Side-chain changes in an antibody Fv against a DUF1330 protein

The target, a DUF1330 domain-containing protein from Bacteroidota, or possibly one domain of it: MIVYYINSYDIEDEAEFEKYPPKVRPLLEKYGAEVLASDTNALPVEGTARKMNAIIKFPSLEAALQCYNDPEYAAIKEIRHRSVKNCTMVLVKAFEKEL

The starting Fv, with heavy (HC) and light (LC) variable domains: VH: EVQLVQSGAEVKKPGASVKVSCKASGYTSTPYFIYWVRQAPGQGLEWIGEISVSTGKANFNEKFKSRATLTVDTSTSTAYLELSSLRSEDTAVYYCARRLGYDYWGQGTLVTVSS VL: DIQMTQSPSSLSASVGDRVTITCKASQNIELLLAWFQQKPGKAPKGLIYSASELESGVPSRFSGSGSGTDFTLTISSLQPEDFATYYCQQRFRGRYTFGQGTKVEIK

In silico complex, binder last:
């Protein structure tokens, strides 16, 4: 079953954060992920919005969890932790397609 | 469809090294990793290690870490396991496997270590 | 390392029987558990991933359940082609260790 990471956060240290996308990309590729959206200037519609919003498609919940728990992600994750605030990451199930 | 084709059987002396190849073929060059498993005669499956195709980094079962090397040649879509300082207990069928939505397995490579 | 313990080590069953195999992890592996079938002289074949998701082409008589540390493979009505050895495999933190196997034999 296809799943999506819905990630949102505020970038506090842009220079440090710039190290993150190129380091995480090979890991996303390892697990068959596809970045569907990555927007640093998302349009707020309602409520308290974060400026950075990303949607990352994974082929399965297994792949998504394996990616997050991969030991190589531990150091990469720390770059995000020290450069952003108010981070939420959730996994959302795709609707099953109807025939 | 992705297929994994492994090199042929090997007979080695104790103390030698062996290098087993695993060639991926198919219509897609999707990112993936390859892991290696062995099975001694009459025994269960034993994980050796994995290598990320995208980074070239390997991770090993501690039992094999000092003797095993994993590499990938992306120009030929071929992964390699090299195991050195062979002993008789290294006699096994060696499998490569790929996980991306499905587990694809090679046909296995018998390595026999005998004096 | 994460140790995987299967029960039973072997079992005898008849065609049509319901077969249950369990796998226990030494620590929480979430749902990152797979089941494989292996016949003599063949490479293992994937049956189940993510603890309960059937691989493509696997008959619906196979089912998996569990999360965390305790997992179960069930064959609801054993068929002649199901006599094989079954392995669980954990896939947590880039490690891919196996249980010792469960041999399913004809009674």
């Amino acid at each position: 079953m296809i799943v999506y990471y819905i990630n949102s956060y505020d970038i506090e240290d842009e220079a440090e954060f710039e190290k993150y996308p190129p380091k995480v990309r090979p890991l996303l590729e390892k697990y068959g992920a596809e970045v569907l959206a990555s927007d640093t200037n998302a349009l707020p519609v309602e409520g308290t919005a974060r400026k950075m919003n990303a949607i990352i498609k994974f082929p399965s919940l297994e792949a998504a969890l394996q990616c997050y728990n991969d030991p190589e992600y531990a150091a990469i994750k720390e770059i995000r932790h020290r450069s952003v605030k108010n981070c939420t990451m959730v996994l959302v199930k795709a609707f099953e397609k109807e025939l | 469809e992705v297929q994994l084709v492994q090199s042929g059987a090997e007979v080695k002396k104790p103390g030698a090294s062996v290098k087993v190849s695993c060639k991926a073929s198919g219509y897609t060059s999707t990112p993936y990793f390859i892991y290696w498993v062995r099975q001694a005669p009459g025994q269960g499956l034993e994980w050796i290690g994995e290598i990320s195709v995208s980074t070239g980094k390997a991770n090993f079962n501690e039992k094999f870490k000092s003797r095993a090397t994993l590499t990938v040649d992306t120009s030929t879509s071929t992964a390699y396991l090299e195991l050195s300082s062979l002993r008789s207990e290294d006699t096994a069928v060696y499998y490569c496997a790929r996980r991306l939505g499905y587990d694809y397995w090679g046909q296995g490579t018998l390595v026999t270590v005998s004096s | 390392d994460i140790q995987m313990t299967q029960s039973p080590s072997s079992l005898s069953a008849s065609v049509g029987d319901r077969v249950t195999i369990t796998c226990k992890a030494s620590q929480n592996i979430e749902l990152l558990l797979a089941w494989f079938q292996q016949k003599p002289g063949k490479a293992p074949k994937g049956l189940i991933y993510s603890a309960s998701e059937l691989e493509s082409g696997v008959p619906s008589r196979f089912s998996g359940s569990g999360s965390g540390t305790d997992f179960t493979l069930t064959i609801s009505s054993l068929q002649p082609e199901d006599f094989a050895t079954y392995y669980c495999q954990q896939r947590f933190r880039g490690r891919y260790t196996f249980g010792q196997g469960t041999k399913v034999e004809i009674k």

The site is largely helical. One patch includes Lys30 and Tyr31, another runs from Pro59 through Glu62 and Gln66 to Glu72, and Met1 lies nearby. Numbering is sequential along each chain. Binder residues carry HC or LC, and unlabelled residues are the target's.

All structures and binding effects here are model predictions, so experiments might show something different. Each mutant is compared with the baseline, the best design so far.

The first mutant changes HC Ser54 to Thr, HC Gly101 to Pro and LC Tyr96 to Phe. The serine hydrogen-bonds to the Pro26 backbone, the glycine has no lasting contact, and the tyrosine hydrogen-bonds to Gln66. Predicted binding is improved, and this becomes the baseline. The Fv shifts, setting HC Pro101 against Pro59 and HC Leu100 against Tyr31 and Ala63, while HC Thr54 and LC Phe96 only graze the target. Better nonpolar packing may outweigh the lost hydrogen bonds and two lost salt bridges, though no single change can be credited.

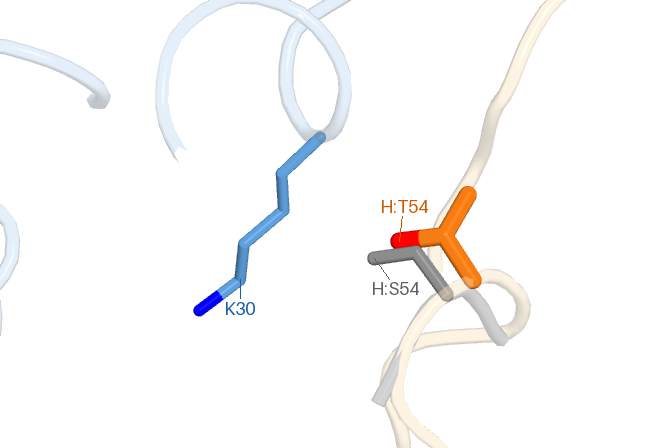
HC Ser54 to Thr near Lys30, with the old binder laid onto the new pose, the old side chain gray, the new one orange and target residues blue. Dashes in these pictures mark polar contacts in a single prediction; the text goes by what most predictions agree on, which may be fewer bonds.

Next come HC Pro31 to Ala, HC Arg99 to Ile and LC Phe96 to Leu. The proline rests on Gly32, and the other two brush Gln66. This mutant is much less likely to bind, by the model. No reliable pose emerges, so contacts cannot explain the loss.

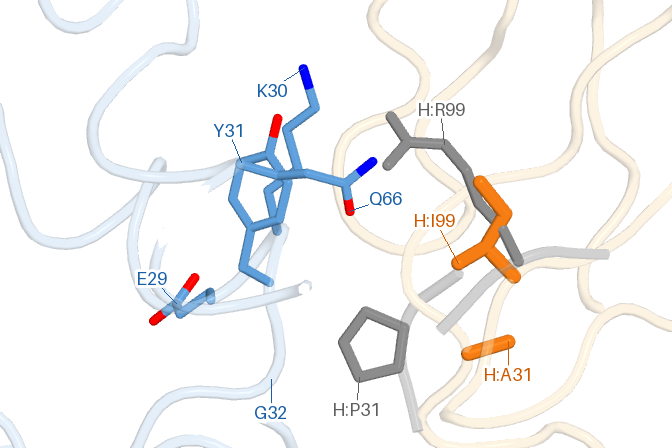
HC Pro31 to Ala and HC Arg99 to Ile, with Glu29 through Gly32 and Gln66.

Another mutant changes HC Ser52 to Ile, HC Leu100 to Phe and HC Tyr102 to Val. These positions touch, respectively, Lys30, Tyr31 with Ala63, and the Met1 backbone. It comes out far behind in the prediction, with no dependable pose. Two larger side chains may crowd the interface, and valine cannot supply tyrosine's hydrogen bond.

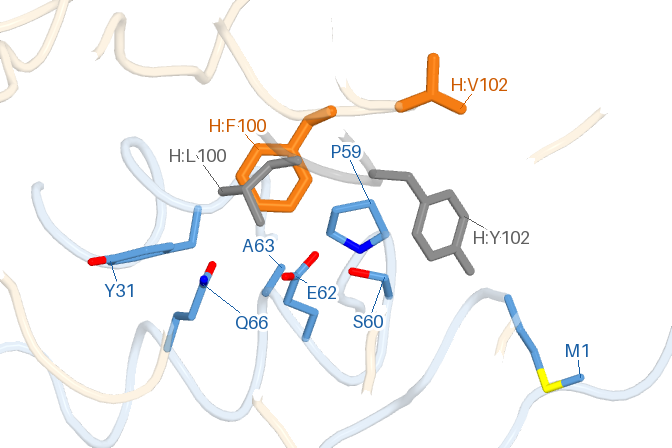
HC Leu100 to Phe and HC Tyr102 to Val, with Met1, Tyr31 and Ala63 among the target residues.

HC Thr55 to Asp alters a CDR-H2 residue with no stable target contact. The change is computed to be strongly favorable and joins the baseline. The new carboxylate forms a salt bridge with Lys30, which probably more than pays for lying near the like charge of Glu72.

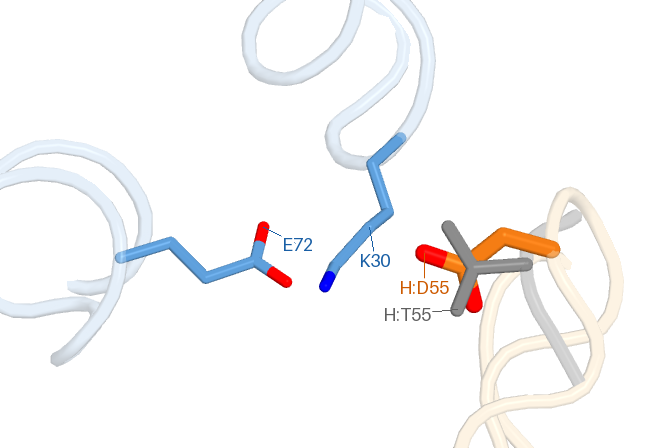
HC Thr55 to Asp, with Lys30 and Glu72.

Now consider LC Ser50 to Leu, LC Phe92 to Leu and LC Phe96 to His. The serine touches Leu61 and hydrogen-bonds to Glu62, while the phenylalanines lie against Asn69 and skim Gln66, respectively. Predicted binding is sharply reduced, and the pose is uncertain. Replacing a small hydroxyl-bearing residue with leucine beside Glu62 is one plausible cause.

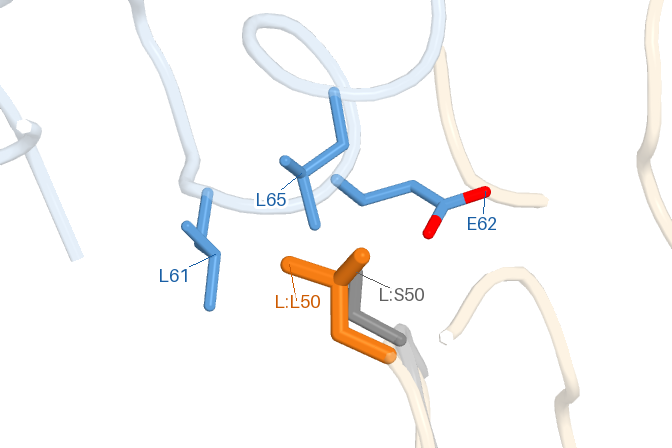
LC Ser50 to Leu, laid onto the baseline pose, with Leu61, Glu62 and Leu65.

LC Arg91 to Trp replaces a CDR-L3 residue that forms a salt bridge with Glu62 and, through its backbone, a hydrogen bond to Gln66. The mutant falls far behind in the prediction. Tryptophan packs against Leu65 and Gln66 but makes neither bond, and HC Tyr102 loses its hold on Met1. The bulky ring seems to disturb its surroundings while depriving Glu62 of a charged partner.

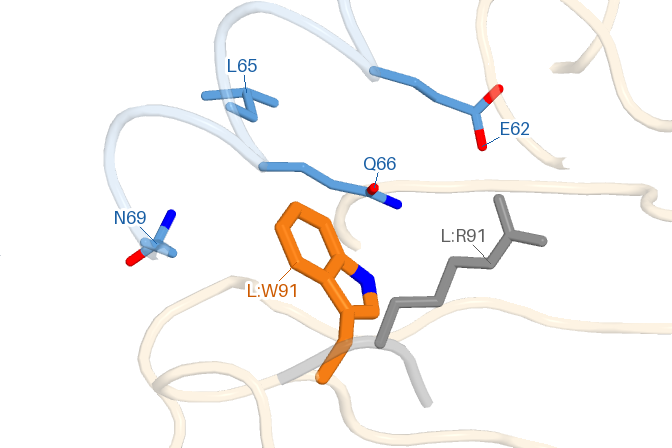
LC Arg91 to Trp, with Glu62, Leu65, Gln66 and Asn69.

HC Asp55 to Val is paired with LC Glu30 to Gly. The aspartate bridges to Lys30, and the glutamate only brushes Asn69. Together they are computed to be highly unfavorable. Neither replacement keeps a contact. The lost salt bridge is the likelier cause, given what aspartate gained here on its own.

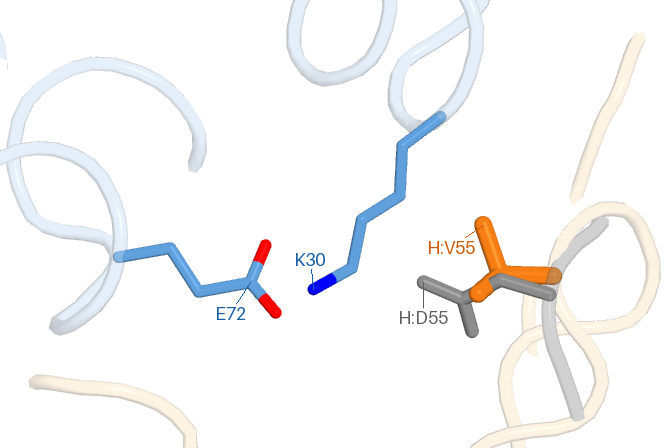
HC Asp55 to Val, with Lys30 and Glu72.

The next mutant changes HC Tyr102 to Leu and LC Arg91 to Leu. The tyrosine bonds to the Met1 backbone and rests on Ser60, and the arginine pairs with Glu62. Predicted binding is reduced. HC Leu102 loses contact, and LC Leu91 keeps only the backbone bond to Gln66. Leucine can replace neither the hydroxyl nor the charge, and either loss could matter.

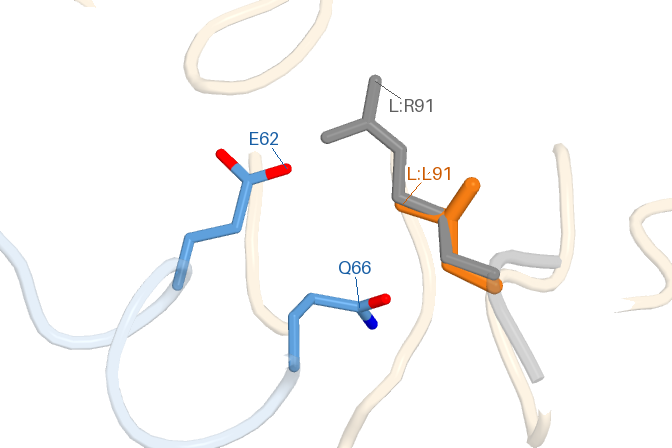
LC Arg91 to Leu, with Glu62 and Gln66.

LC Phe92 to Leu, on its own, changes a residue lying against Asn69. The model finds this mutant less likely to bind. Leucine still touches Asn69 and neighboring contacts rearrange, leaving no clear explanation. A flat ring may simply cover this surface better.

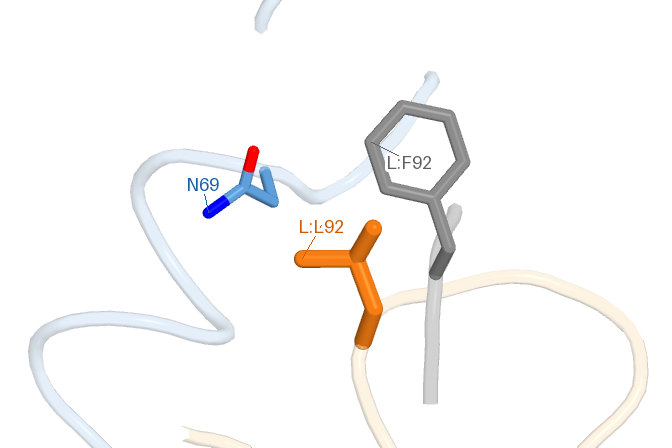
LC Phe92 to Leu, with Asn69.

HC Lys57 to Arg, HC Arg99 to Lys and LC Leu32 to Ala come together. The lysine forms a salt bridge with Glu72, the arginine grazes Tyr31 and Gln66, and the leucine packs against Leu65 and Asn69. Predicted binding drops steeply, and no convincing pose is found. Both charges are preserved, so suspicion falls on the packing that alanine cannot provide.

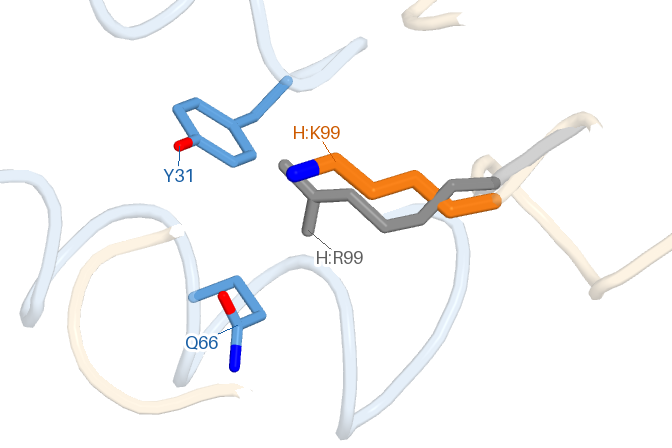
HC Arg99 to Lys, laid onto the baseline pose, with Tyr31 and Gln66.

Another combination is HC Arg99 to His, HC Tyr102 to Arg and LC Arg93 to Gly. The first sits lightly on Tyr31 and Gln66, the second holds Met1 and Ser60, and the third touches Pro71 and bonds through its backbone to Asn69. The mutant comes out behind in the prediction. HC His99 gains a hydrogen bond to Gln66, but HC Arg102 loses contact, LC Gly93 hardly touches, and the HC Asp55 salt bridge disappears. One new bond apparently cannot cover those losses.

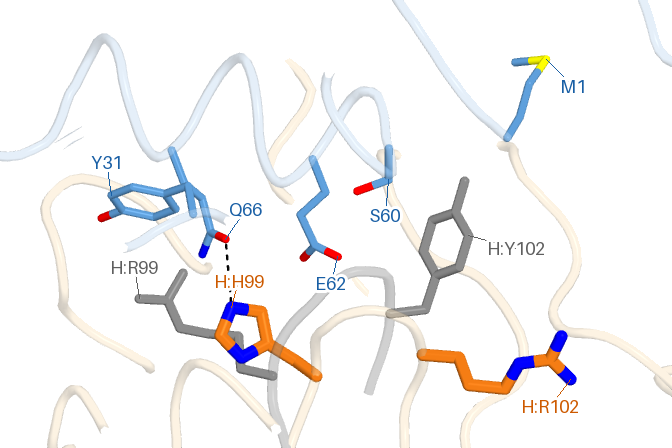
HC Arg99 to His and HC Tyr102 to Arg, with Met1, Tyr31, Ser60, Glu62 and Gln66.

LC Glu30 to Lys, LC Ser50 to Glu and LC Arg91 to Gln replace a light contact with Asn69 and two polar partners of Glu62. The set is computed to be very unfavorable, without a trustworthy pose. Putting a negative charge beside Glu62 while removing its positive partner probably creates repulsion.

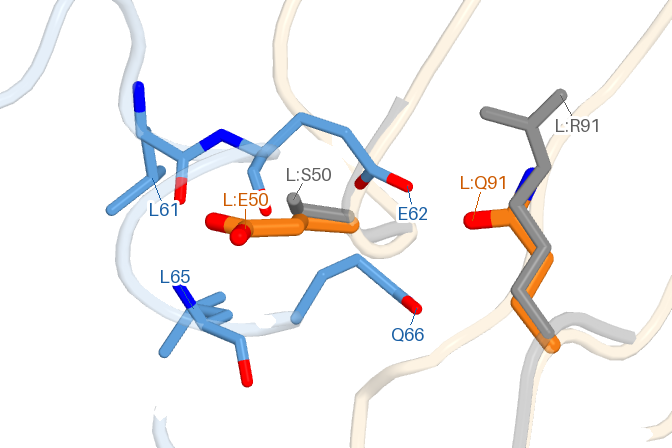
LC Ser50 to Glu and LC Arg91 to Gln, laid onto the baseline pose, with Leu61, Glu62, Leu65 and Gln66.

HC Arg99 to Lys is now made alone, where arginine skims Tyr31 and Gln66. Predicted binding is essentially unchanged, and the baseline stays. Lysine keeps the charge and still brushes Gln66. This suggests that the earlier loss with this change came from its companions, HC Arg57 or LC Ala32.

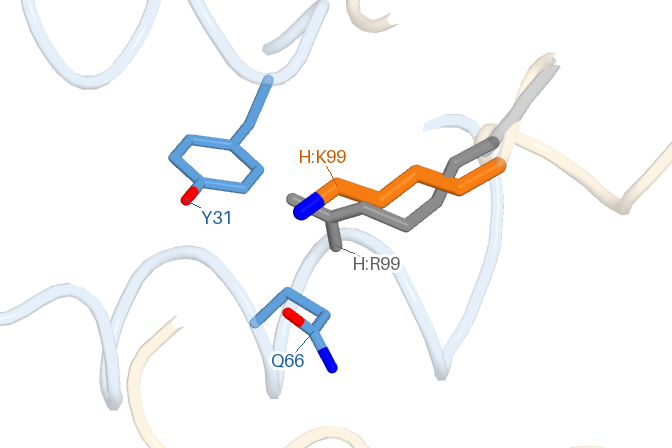
HC Arg99 to Lys, with Tyr31 and Gln66.

Next are HC Phe33 to Val, HC Arg99 to Asn and HC Leu100 to His. All three touch Tyr31, the arginine only lightly; the phenylalanine also covers Lys30, and the leucine Glu62 and Ala63. By the model, binding is far less likely. None of the replacements reaches Tyr31, although HC His100 hydrogen-bonds to Gln66, and Lys30 trades HC Asp55 for HC Glu50. Losing nonpolar cover on Tyr31 is a likely cost.

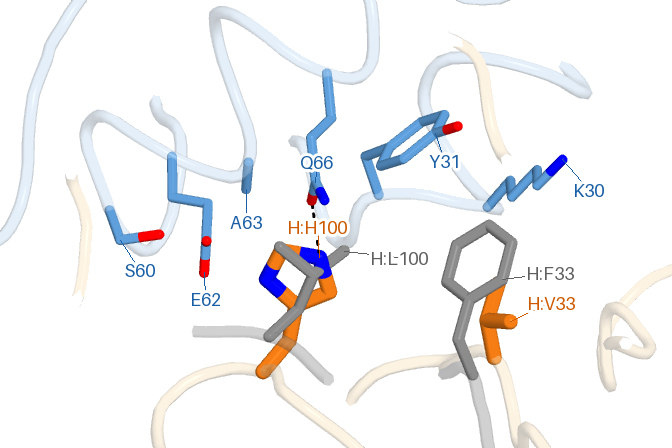
HC Phe33 to Val and HC Leu100 to His, with Lys30, Tyr31 and Gln66 among the target residues.

HC Tyr102 to Asn, LC Leu32 to Ala and LC Tyr49 to Arg alter contacts with Met1 and Ser60, with Leu65 and Asn69, and with Glu62, respectively. Predicted binding is greatly reduced. LC Arg49, in the framework, adds a salt bridge to Glu62, but both shortened side chains lose the target and HC Pro101 leaves Pro59. Extra charge pairing seems a poor substitute for those contacts.

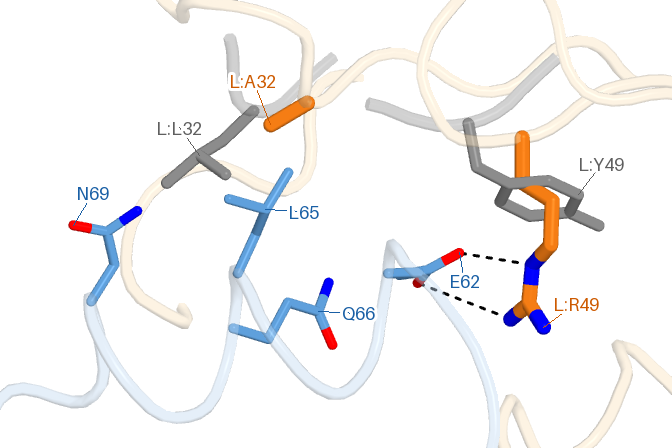
LC Leu32 to Ala and LC Tyr49 to Arg, with Glu62, Leu65, Gln66 and Asn69.

HC Pro31 to Ala returns alongside LC Arg93 to Pro. In this baseline the proline has no persistent contact, while the arginine touches Pro71 and makes a backbone bond to Asn69. The pair comes out ahead in the prediction and is carried forward. LC Pro93 settles against Gln66, Asn69 and Asp70, and HC Ala31 grazes Glu29, Lys30 and Gly32. Proline may stiffen CDR-L3 in a well-fitting shape, but the two changes cannot be separated.

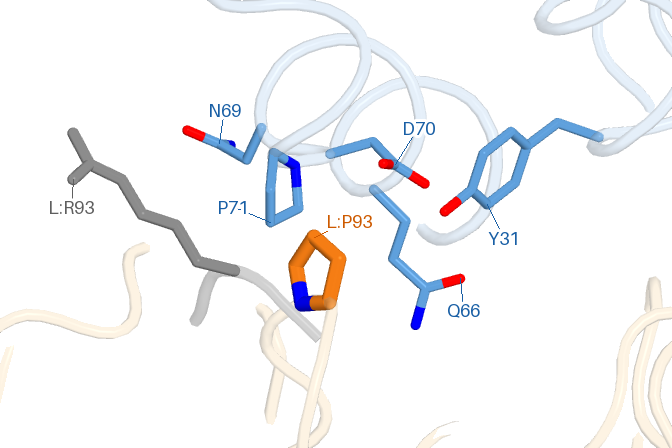
LC Arg93 to Pro, with Tyr31, Gln66, Asn69, Asp70 and Pro71.

This is the best design overall, far ahead of the start in predicted binding and with a confidently modelled interface. It carries HC Ala31, HC Thr54, HC Asp55, HC Pro101, LC Pro93 and LC Phe96.

The final sequences: VH: EVQLVQSGAEVKKPGASVKVSCKASGYTSTAYFIYWVRQAPGQGLEWIGEISVTDGKANFNEKFKSRATLTVDTSTSTAYLELSSLRSEDTAVYYCARRLPYDYWGQGTLVTVSS VL: DIQMTQSPSSLSASVGDRVTITCKASQNIELLLAWFQQKPGKAPKGLIYSASELESGVPSRFSGSGSGTDFTLTISSLQPEDFATYYCQQRFPGRFTFGQGTKVEIK

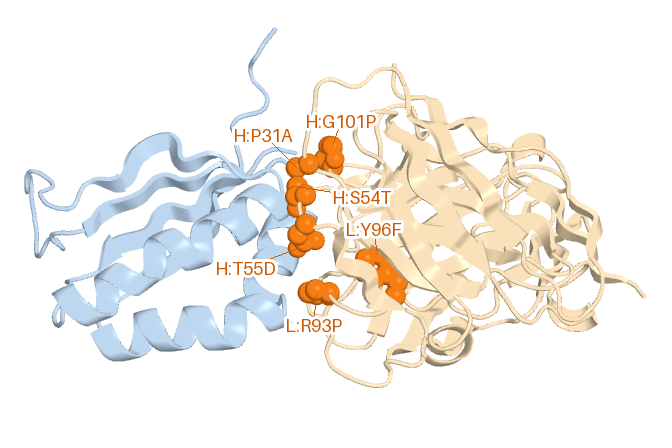
The whole final complex, target pale blue and binder pale orange, with side chains that differ from the start as orange spheres.

The predictions favor complementary charges at this site: HC Asp55 for Lys30, LC Arg91 for Glu62 and, with less direct evidence, HC Lys57 for Glu72. Single changes also support an aromatic ring at LC 92 against Asn69, and show that HC 99 accepts lysine or arginine.

Combined changes suggest keeping nonpolar packing from HC Phe33 and HC Leu100 on Tyr31, HC Pro101 on Pro59, and LC Leu32 and LC Pro93 along the stretch from Glu62 to Asp70. They also favor small, polar LC Ser50 beside Glu62 and HC Tyr102 reaching the Met1 backbone. The model argues against bulk at LC 91, acid near Glu62, and shortening well-packed side chains, even when a new polar bond appears elsewhere.